# Minibinder variants against a fungal NmrA-like domain-containing protein

Target, an NmrA-like domain-containing protein from fungi: MATIEYFLIAGATGRQGGAAVDALLTHPNIEIKPKQVYALTRQASGSGAVKLREKYGDINIVTGDLNDSETILQQLDKTILPKTGIFLAQAHGPTEVSDAKGLIDAAARNGLPYFVYSSVDRGGRELSDKDPSYCKTFSDKFLIERHLIDVCYNSNMDYTILRPTWFADNAWWGFPGQLCMTGWRENMNGKKMQVTVTKDIGRWAVEGLVRPDRTGIRNQALSIASEELSFKDIDDIFIKHTGKGVPVTYGLLTRFIIWMIKDLNTMFGFIGERPYGADLAWLKTQLEPTTFEQWVKTDVPGRDNTEA

Starting binder: QLEDMSFDELVELFTDEIEEYVDYLKENGIQIPSVQGWTRDDMRKFAKKFLERELKKAEEEKQ

Co-folded model of the target and the binder:
């Protein structure tokens, strides 16, 4: 089995990709140097590339669009490709499936030995393996999972599929976050929901890329969650540590926006019918999760600017 | 406060907010086919339709 020494991070300027870079460079057991990391950005002089250089210094910046993944891979030395693993996280969009398939195919053709894909939980492992969902946001990721599995079955590339649940980080994400959290409050009727702190997506991505056999996630799909919390639990933790509840917006406005936007409507509908179902007990035995409270204490420090 | 606003003021607020949300999604690379090509007038019509439905539902629940 090939040893992974280099890491191509697609989505490096987003929350998940940034978490993967952070997890690589701060891993408690395995020293990974910035020169081993290749962060994909759309433009070398764009704000994303500037932020990556400011934060990480010596990491390699790779430029391009996923619609031409061969050109992206050609920026890496051919001699390191057989030792290079990929982490892919994407924003939802009309080219999401074709872009992911293109990268998966290019990785296999160029002899990359490992691919970690960030997907989404769709009602626990069993349902996630079988049910594409009627929510297009979820079903696109199902199609990508199936393609990755098929390509890896027919090649020497191995995979790990990560299936996060509700992003805890939505609680501190500006207006889109307020909309998401208000939608949770309005649509879950006090029920608990499994949450994933985005840091843990990065930590599990590194477990897949660097030591997949330690946790048994080589060629596996894994649902990820830290905790199961109600909206009240989230709100109480915010009050305890910041003095105010989780940022929200108007309930009626939120219902309007969800009514208008099919992808949001079907997402909340599906989650209500098929709640997230990661195996919390097993996850705790493998990697100590980042709790929502820990996340608030570190990433929402001294909540200022909400004073009357 | 929402309860202090006239119906027309609510329609304009909701129109502004959905337009801003759609623009925010575009800036972050998220494209939603179902709203593609909508003008502000289209969004206003949908906000009005939605708010009329909510008022009708509220009246029916009182009876």
């Amino acid at each position: 089995m090939a040893t992974i020494e280099y890491f191509l991070i697609a989505g490096a300027t987003g929350r998940q990709g940034g978490a993967a870079v952070d997890a690589l460079l701060t891993h408690p057991n395995i020293e990974i140097k910035p020169k081993q990391v290749y962060a994909l950005t759309r433009q070398a002089s764009g704000s994303g590339a500037v932020k990556l250089r400011e934060k990480y210094g010596d990491i390699n910046i790779v430029t391009g669009d996923l619609n031409d993944s061969e050109t992206i891979l050609q920026q890496l030395d051919k001699t390191i490709l057989p030792k290079t693993g990929i982490f892919l996280a994407q924003a939802h969009g009309p080219t999401e499936v074709s872009d992911a398939k293109g990268l998966i195919d290019a990785a296999a053709r160029n002899g990359l030995p490992y691919f970690v894909y960030s997907s989404v939980d769709r009602g626990g492992r069993e349902l996630s393996d079988k049910d594409p969902s009627y929510c297009k946001t979820f079903s696109d990721k199902f199609l990508i999972e199936r393609h990755l599995i098929d390509v890896c079955y027919n090649s020497n590339m191995d995979y790990t599929i990560l299936r996060p649940t509700w992003f805890a980080d939505n609680a501190w994400w500006g207006f889109p976050g307020q909309l998401c959290m208000t939608g949770w409050r309005e649509n879950m009727n006090g029920k608990k929901m499994q949450v994933t702190v985005t840091k843990d997506i990065g930590r599990w991505a590194v477990e897949g890329l660097v030591r997949p056999d330690r946790t048994g996630i080589r060629n596996q799909a894994l649902s990820i969650a830290s905790e199961e919390l109600s909206f009240k639990d989230i709100d109480d933790i915010f009050i305890k540590h910041t003095g105010k509840g989780v940022p929200v917006t108007y309930g009626l406005l939120t219902r309007f926006i969800i009514w208008m936007i099919k992808d949001l409507n079907t997402m909340f509908g599906f989650i209500g019918e098929r709640p997230y179902g990661a195996d919390l007990a097993w996850l705790k035995t493998q990697l100590e999760p980042t709790t929502f409270e820990q996340w608030v204490k570190t990433d929402v420090p001294g909540r200022d600017n909400t004073e009357a | 406060q929402l309860e202090d606003m006239s119906f027309d003021e609510l329609v304009e607020l909701f129109t502004d907010e959905i337009e801003e949300y759609v623009d925010y999604l575009k800036e972050n690379g998220i494209q939603i086919p179902s709203v593609q090509g909508w003008t502000r007038d289209d969004m206003r019509k949908f906000a009005k339709k939605f708010l009329e439905r909510e008022l009708k539902k509220a009246e029916e629940e009182k009876q």

All structures and binding outcomes here are computed, not measured.

1. From what the model says, Ser34Glu likely diminishes binding. In the starting design, loop residue Ser34 only grazes target Met260 and Lys262. The variant has no reliable pose, so contacts cannot explain the loss. The starting design remains the parent, on which the next variant is built.

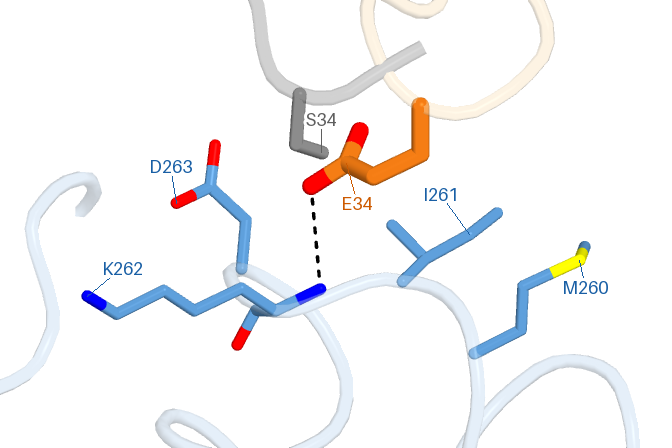
Ser34Glu near target Met260, Ile261, Lys262 and Asp263, with the old side chain gray, the new one orange and target residues blue. Dashes in these pictures mark polar contacts in a single prediction; the text goes by what most predictions agree on, which may be fewer bonds.

2. With Ile18Leu present, the binder's hold on the target is predicted to tighten greatly. In helix 1, Ile18 rests against target Phe256, Ile257 and Ile261, whereas leucine keeps only Phe256. Elsewhere, binder Tyr24 gains packing and a hydrogen bond with target Trp173, and binder Trp38 reaches target Ile261. Leucine suits a helix better than β-branched isoleucine and may let its neighbors settle more favorably. This variant becomes the parent.

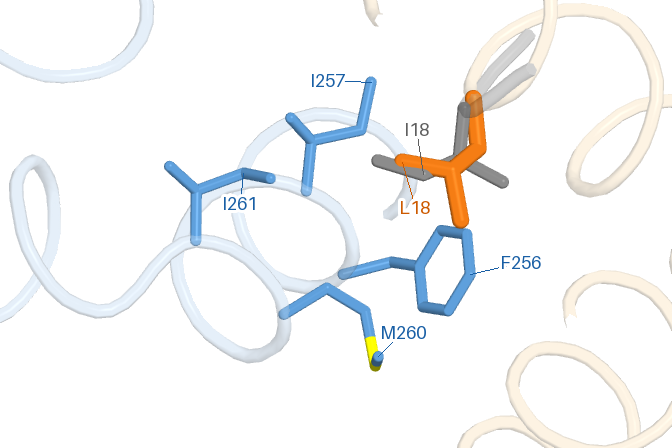
Ile18Leu with target Phe256, Ile257, Met260 and Ile261.

3. Ala47Gly is expected to weaken binding sharply. The alanine methyl in helix 2 sits against target Phe256, which glycine hardly reaches. Losing that nonpolar contact while making the helix more flexible may account for the cost.

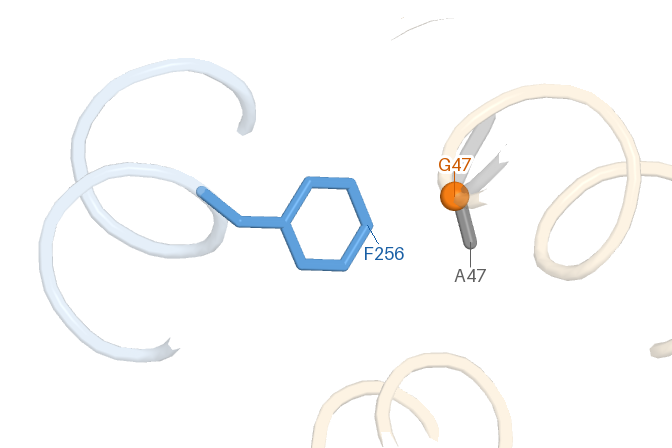
Ala47Gly beside target Phe256.

4. Variant Glu54Phe gives a large loss in predicted affinity. Glu54, in helix 2, lies against target Leu252 and forms a salt bridge with target Arg255. Phenylalanine cannot pair with that charge, a plausible cause, although the variant cannot be placed on the target with confidence.

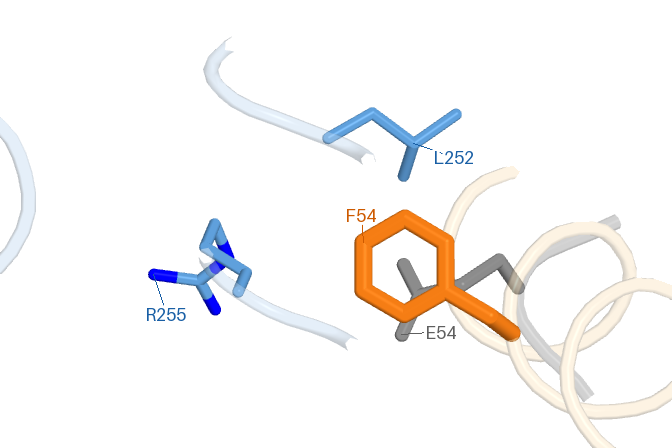
Glu54Phe with target Leu252 and Arg255.

5. The binder bearing Gln31Glu performs about like the parent in the predictions. This loop position keeps its contact with target Pro94 and adds a backbone-to-backbone hydrogen bond with target His92. Neither the bond nor the new charge brings an evident benefit, and Gln31 stays.

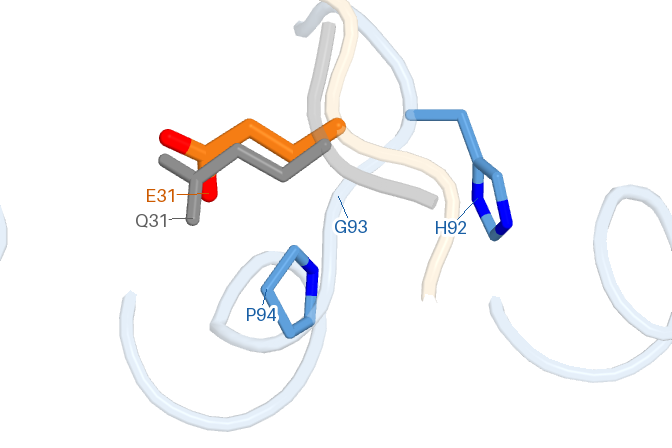
Gln31Glu alongside target His92, Gly93 and Pro94.

6. According to the model, Ala47Leu likely diminishes binding by a wide margin. Leucine still meets target Phe256, but binder Phe14 loses that ring, binder Tyr21 loses target Leu264, and binder Tyr24 loses its hydrogen bond to target Trp173. New contacts with target Tyr250 and Met260 do not compensate. The extra bulk seems to shift the interface.

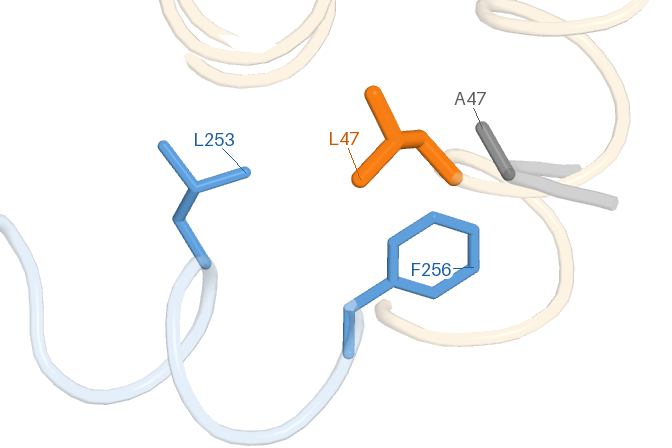
Ala47Leu with target Leu253 and Phe256.

7. With Leu2His/Ile32Lys in place, the modelled hold loosens considerably. Both positions lie in binder loops. His2 trades packing against target Tyr250 for a hydrogen bond to it. Lys32 keeps isoleucine's contact with target Asp263, adding a salt bridge there and a hydrogen bond to target His92. Binder Leu18 gains target Met260, but binder Tyr24 leaves target Trp173. The new polar bonds may not repay the cost of shedding water, though this variant cannot apportion the loss between the substitutions.

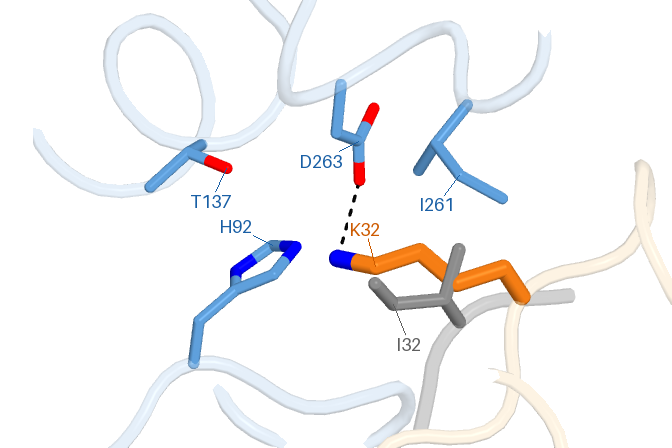
Ile32Lys among target His92, Thr137, Ile261 and Asp263.

8. Leu2Arg is expected to weaken binding severely. Leucine lies against target Tyr250, while arginine gives up that contact and merely brushes target Leu252. As with histidine, a polar side chain may be a poor replacement for nonpolar packing on the ring.

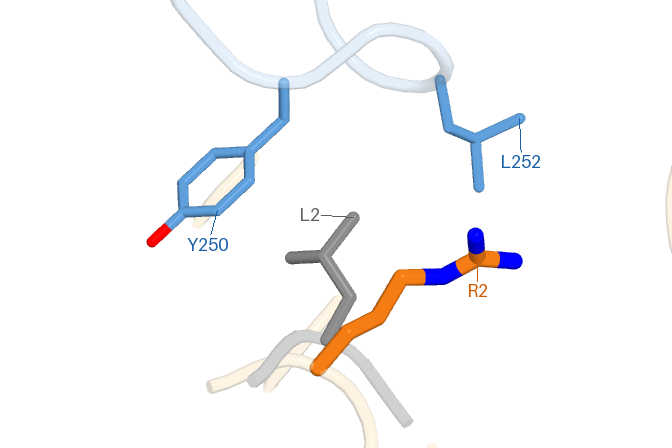
Leu2Arg near target Tyr250 and Leu252.

9. Variant Phe14Arg brings a steep drop in predicted affinity. From helix 1, Phe14 covers target Leu252, Leu253 and Phe256. No dependable pose emerges for the variant, but a charged group would presumably be poorly accommodated on so hydrophobic a patch.

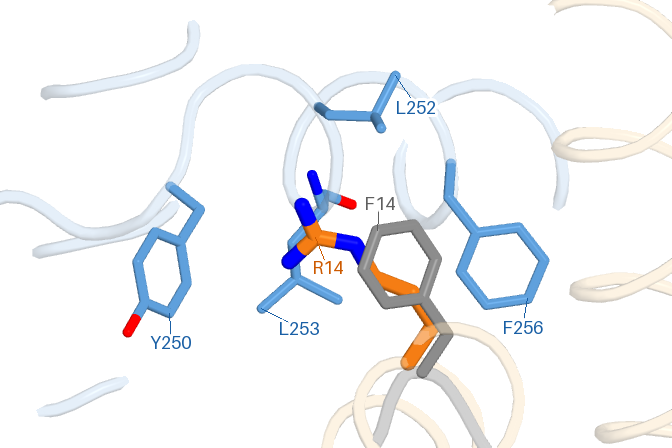
Phe14Arg, laid onto the parent's pose, with target Tyr250, Leu252, Leu253 and Phe256.

10. The binder bearing Phe50Trp falls far below the parent in predicted binding. Either ring at this helix 2 position touches target Leu252, Arg255, Phe256 and Trp259. With tryptophan, however, binder Phe46, Lys49 and Glu54 lose their packing against target Phe256, Trp259 and Leu252, respectively. The larger indole may prop the helix away from the surface.

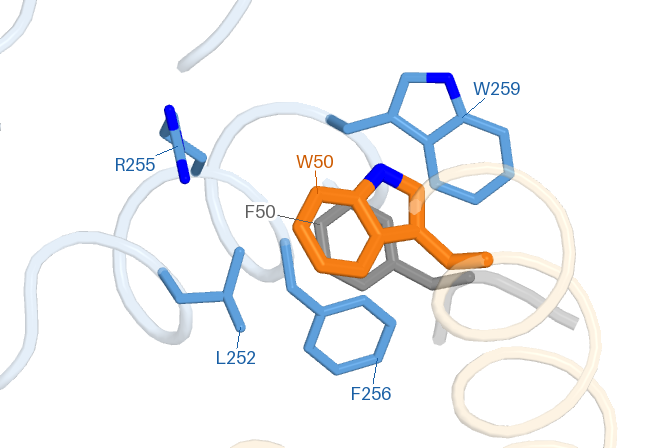
Phe50Trp with target Leu252, Arg255, Phe256 and Trp259.

11. The model indicates that Phe46Gly likely enhances binding. Phe46, in helix 2, contacts target Phe256 and Met260, while glycine only skims these and Trp259. In exchange, binder Leu18 gains target Met260 and Ile261, and binder Val35 also reaches Ile261, although binder Tyr24 stops packing against target Trp173. Removing the ring seems to make room for other binder residues to approach. This variant becomes the parent.

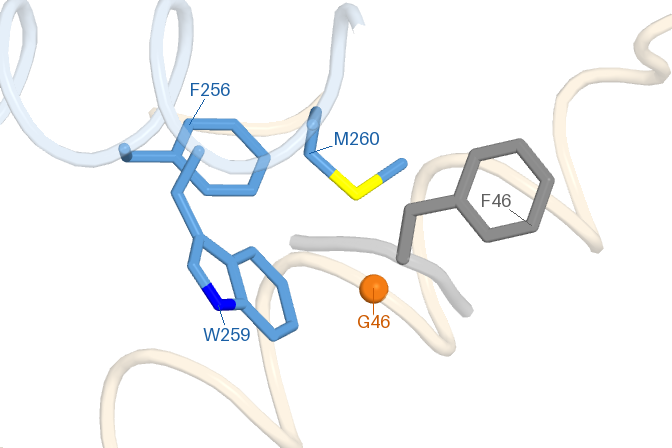
Phe46Gly facing target Phe256, Trp259 and Met260.

12. Once Phe50Val is present, the binder's hold is predicted to loosen greatly. Valine retains target Phe256 and Trp259 but falls short of Leu252 and Arg255. Binder Arg53 also loses its packing against target Trp259, and the salt bridge from binder Glu54 to target Arg255 breaks. Taken with the tryptophan result, this suggests a site sized for phenylalanine.

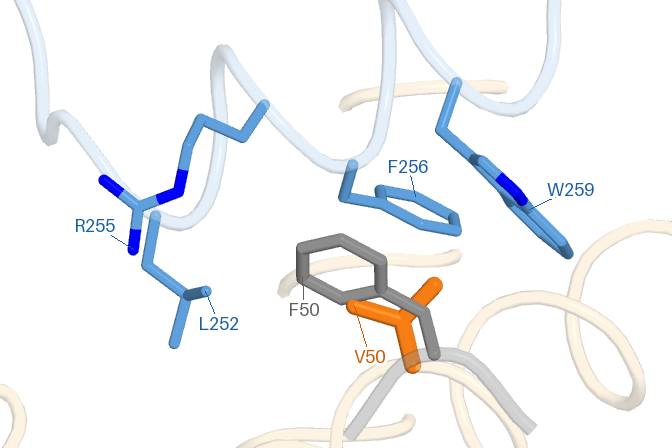
Phe50Val with target Leu252, Arg255, Phe256 and Trp259.

13. Glu17Lys/Ile30Pro is expected to improve binding. In helix 1, Lys17 keeps glutamate's contact with target Leu253 and adds target Phe175, which binder Glu20 now touches too. Loop residue Pro30 settles against target His92, which isoleucine scarcely met. Binder Gln31 loses target Pro94, and binder Lys57 no longer sits near the like charge of target Arg255. Lysine's long aliphatic stem or proline's rigidity could be helping, but neither is tested alone. Both pass into the new parent.

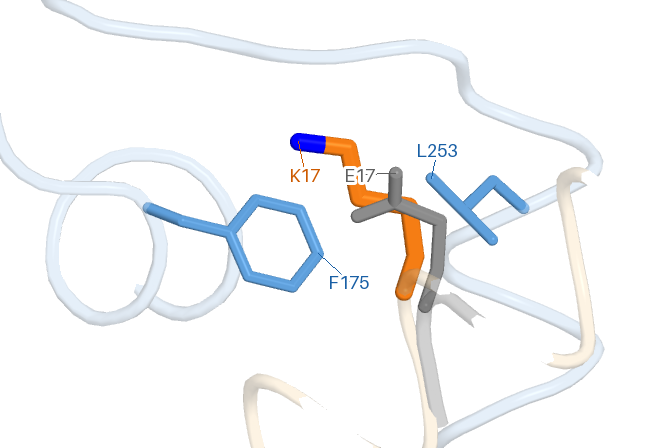
Glu17Lys with target Phe175 and Leu253.

14. Variant Gly46Ile shows a large loss of predicted affinity. Isoleucine presses on target Phe256, Trp259 and Met260, where glycine makes only glancing contact, and binder Tyr24 regains packing with target Trp173. Yet binder Leu18 loses target Ile257 and Met260, and binder Gln31 loses the backbone hydrogen bond it makes to target His92 in the parent. Filling this space apparently displaces more valuable contacts.

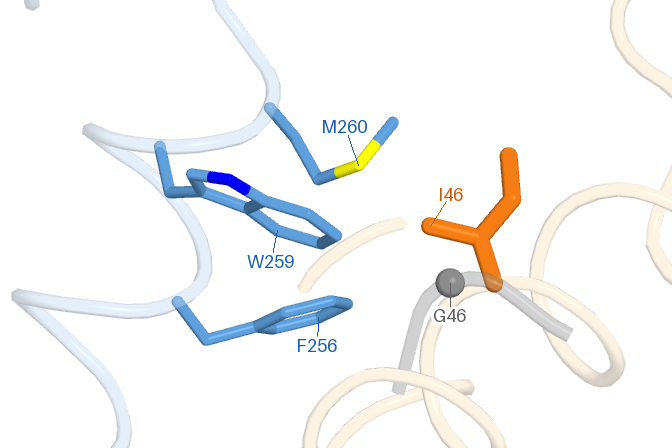
Gly46Ile facing target Phe256, Trp259 and Met260.

15. The binder bearing Arg53Glu roughly matches the parent in predicted binding. In the parent, this helix 2 arginine only brushes target Trp259, and glutamate makes no lasting target contact. The position appears peripheral enough to tolerate charge reversal. Arg53 is retained.

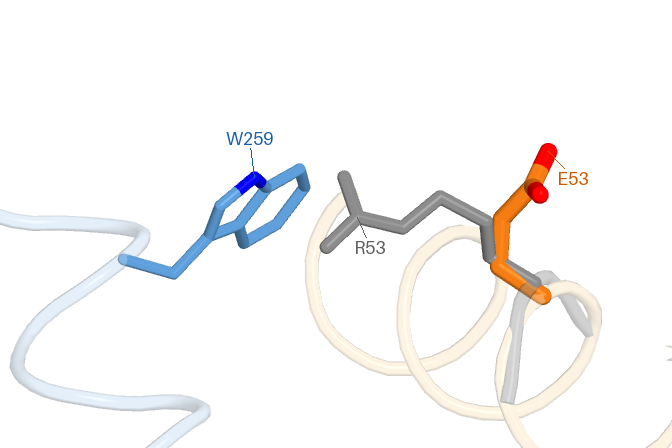
Arg53Glu near target Trp259.

16. By the model's account, Gly46Leu likely diminishes binding. Leucine engages target Met260 more fully than glycine does, but binder Leu18 loses that same methionine. Binder Val35 and Lys49 also part from target Ile261 and Trp259, respectively. As with phenylalanine and isoleucine, bulk here seems to crowd out other contacts, and Gly46 stays.

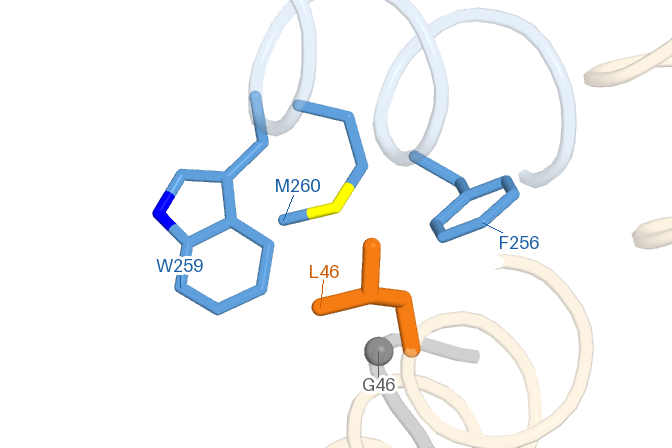
Gly46Leu facing target Phe256, Trp259 and Met260.

The best design overall carries Glu17Lys/Ile18Leu/Ile30Pro/Phe46Gly. It is predicted to bind far better than the starting design, and its interface is modelled with confidence.

Final binder: QLEDMSFDELVELFTDKLEEYVDYLKENGPQIPSVQGWTRDDMRKGAKKFLERELKKAEEEKQ

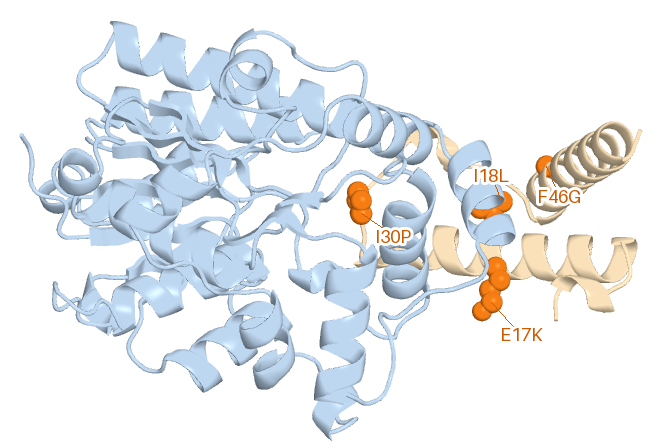
The whole final complex, with the target pale blue, the binder pale orange and side chains that differ from the start as orange spheres.

The predictions favor a binder that covers the target's largely hydrophobic stretch from Tyr250 to Leu264, plus the patch around target Phe175, with closely fitted nonpolar side chains. Binder Phe14, Leu18, Ala47 and Phe50 surround target Phe256, and their shape matters: leucine is preferred to isoleucine at 18, alanine to glycine or leucine at 47, and phenylalanine to valine or tryptophan at 50. Glycine fares best of the residues tried at binder position 46, apparently by leaving Leu18 room to reach target Met260. Binder Tyr21, Tyr24, Val35 and Trp38 extend the packing, though no variant tests them.

Around this center, the predictions favor binder Leu2 against target Tyr250, Lys17 and Pro30 as a pair, and keeping Ser34 and Glu54, although the final model shows Glu54 against target Leu252 without its earlier salt bridge. Binder positions 31 and 53 accept glutamate with little predicted change. The predictions disfavor arginine at the binder's nonpolar positions 2 and 14, and added bulk at 46, 47 or 50, where a larger side chain touches the target but costs other residues their contacts.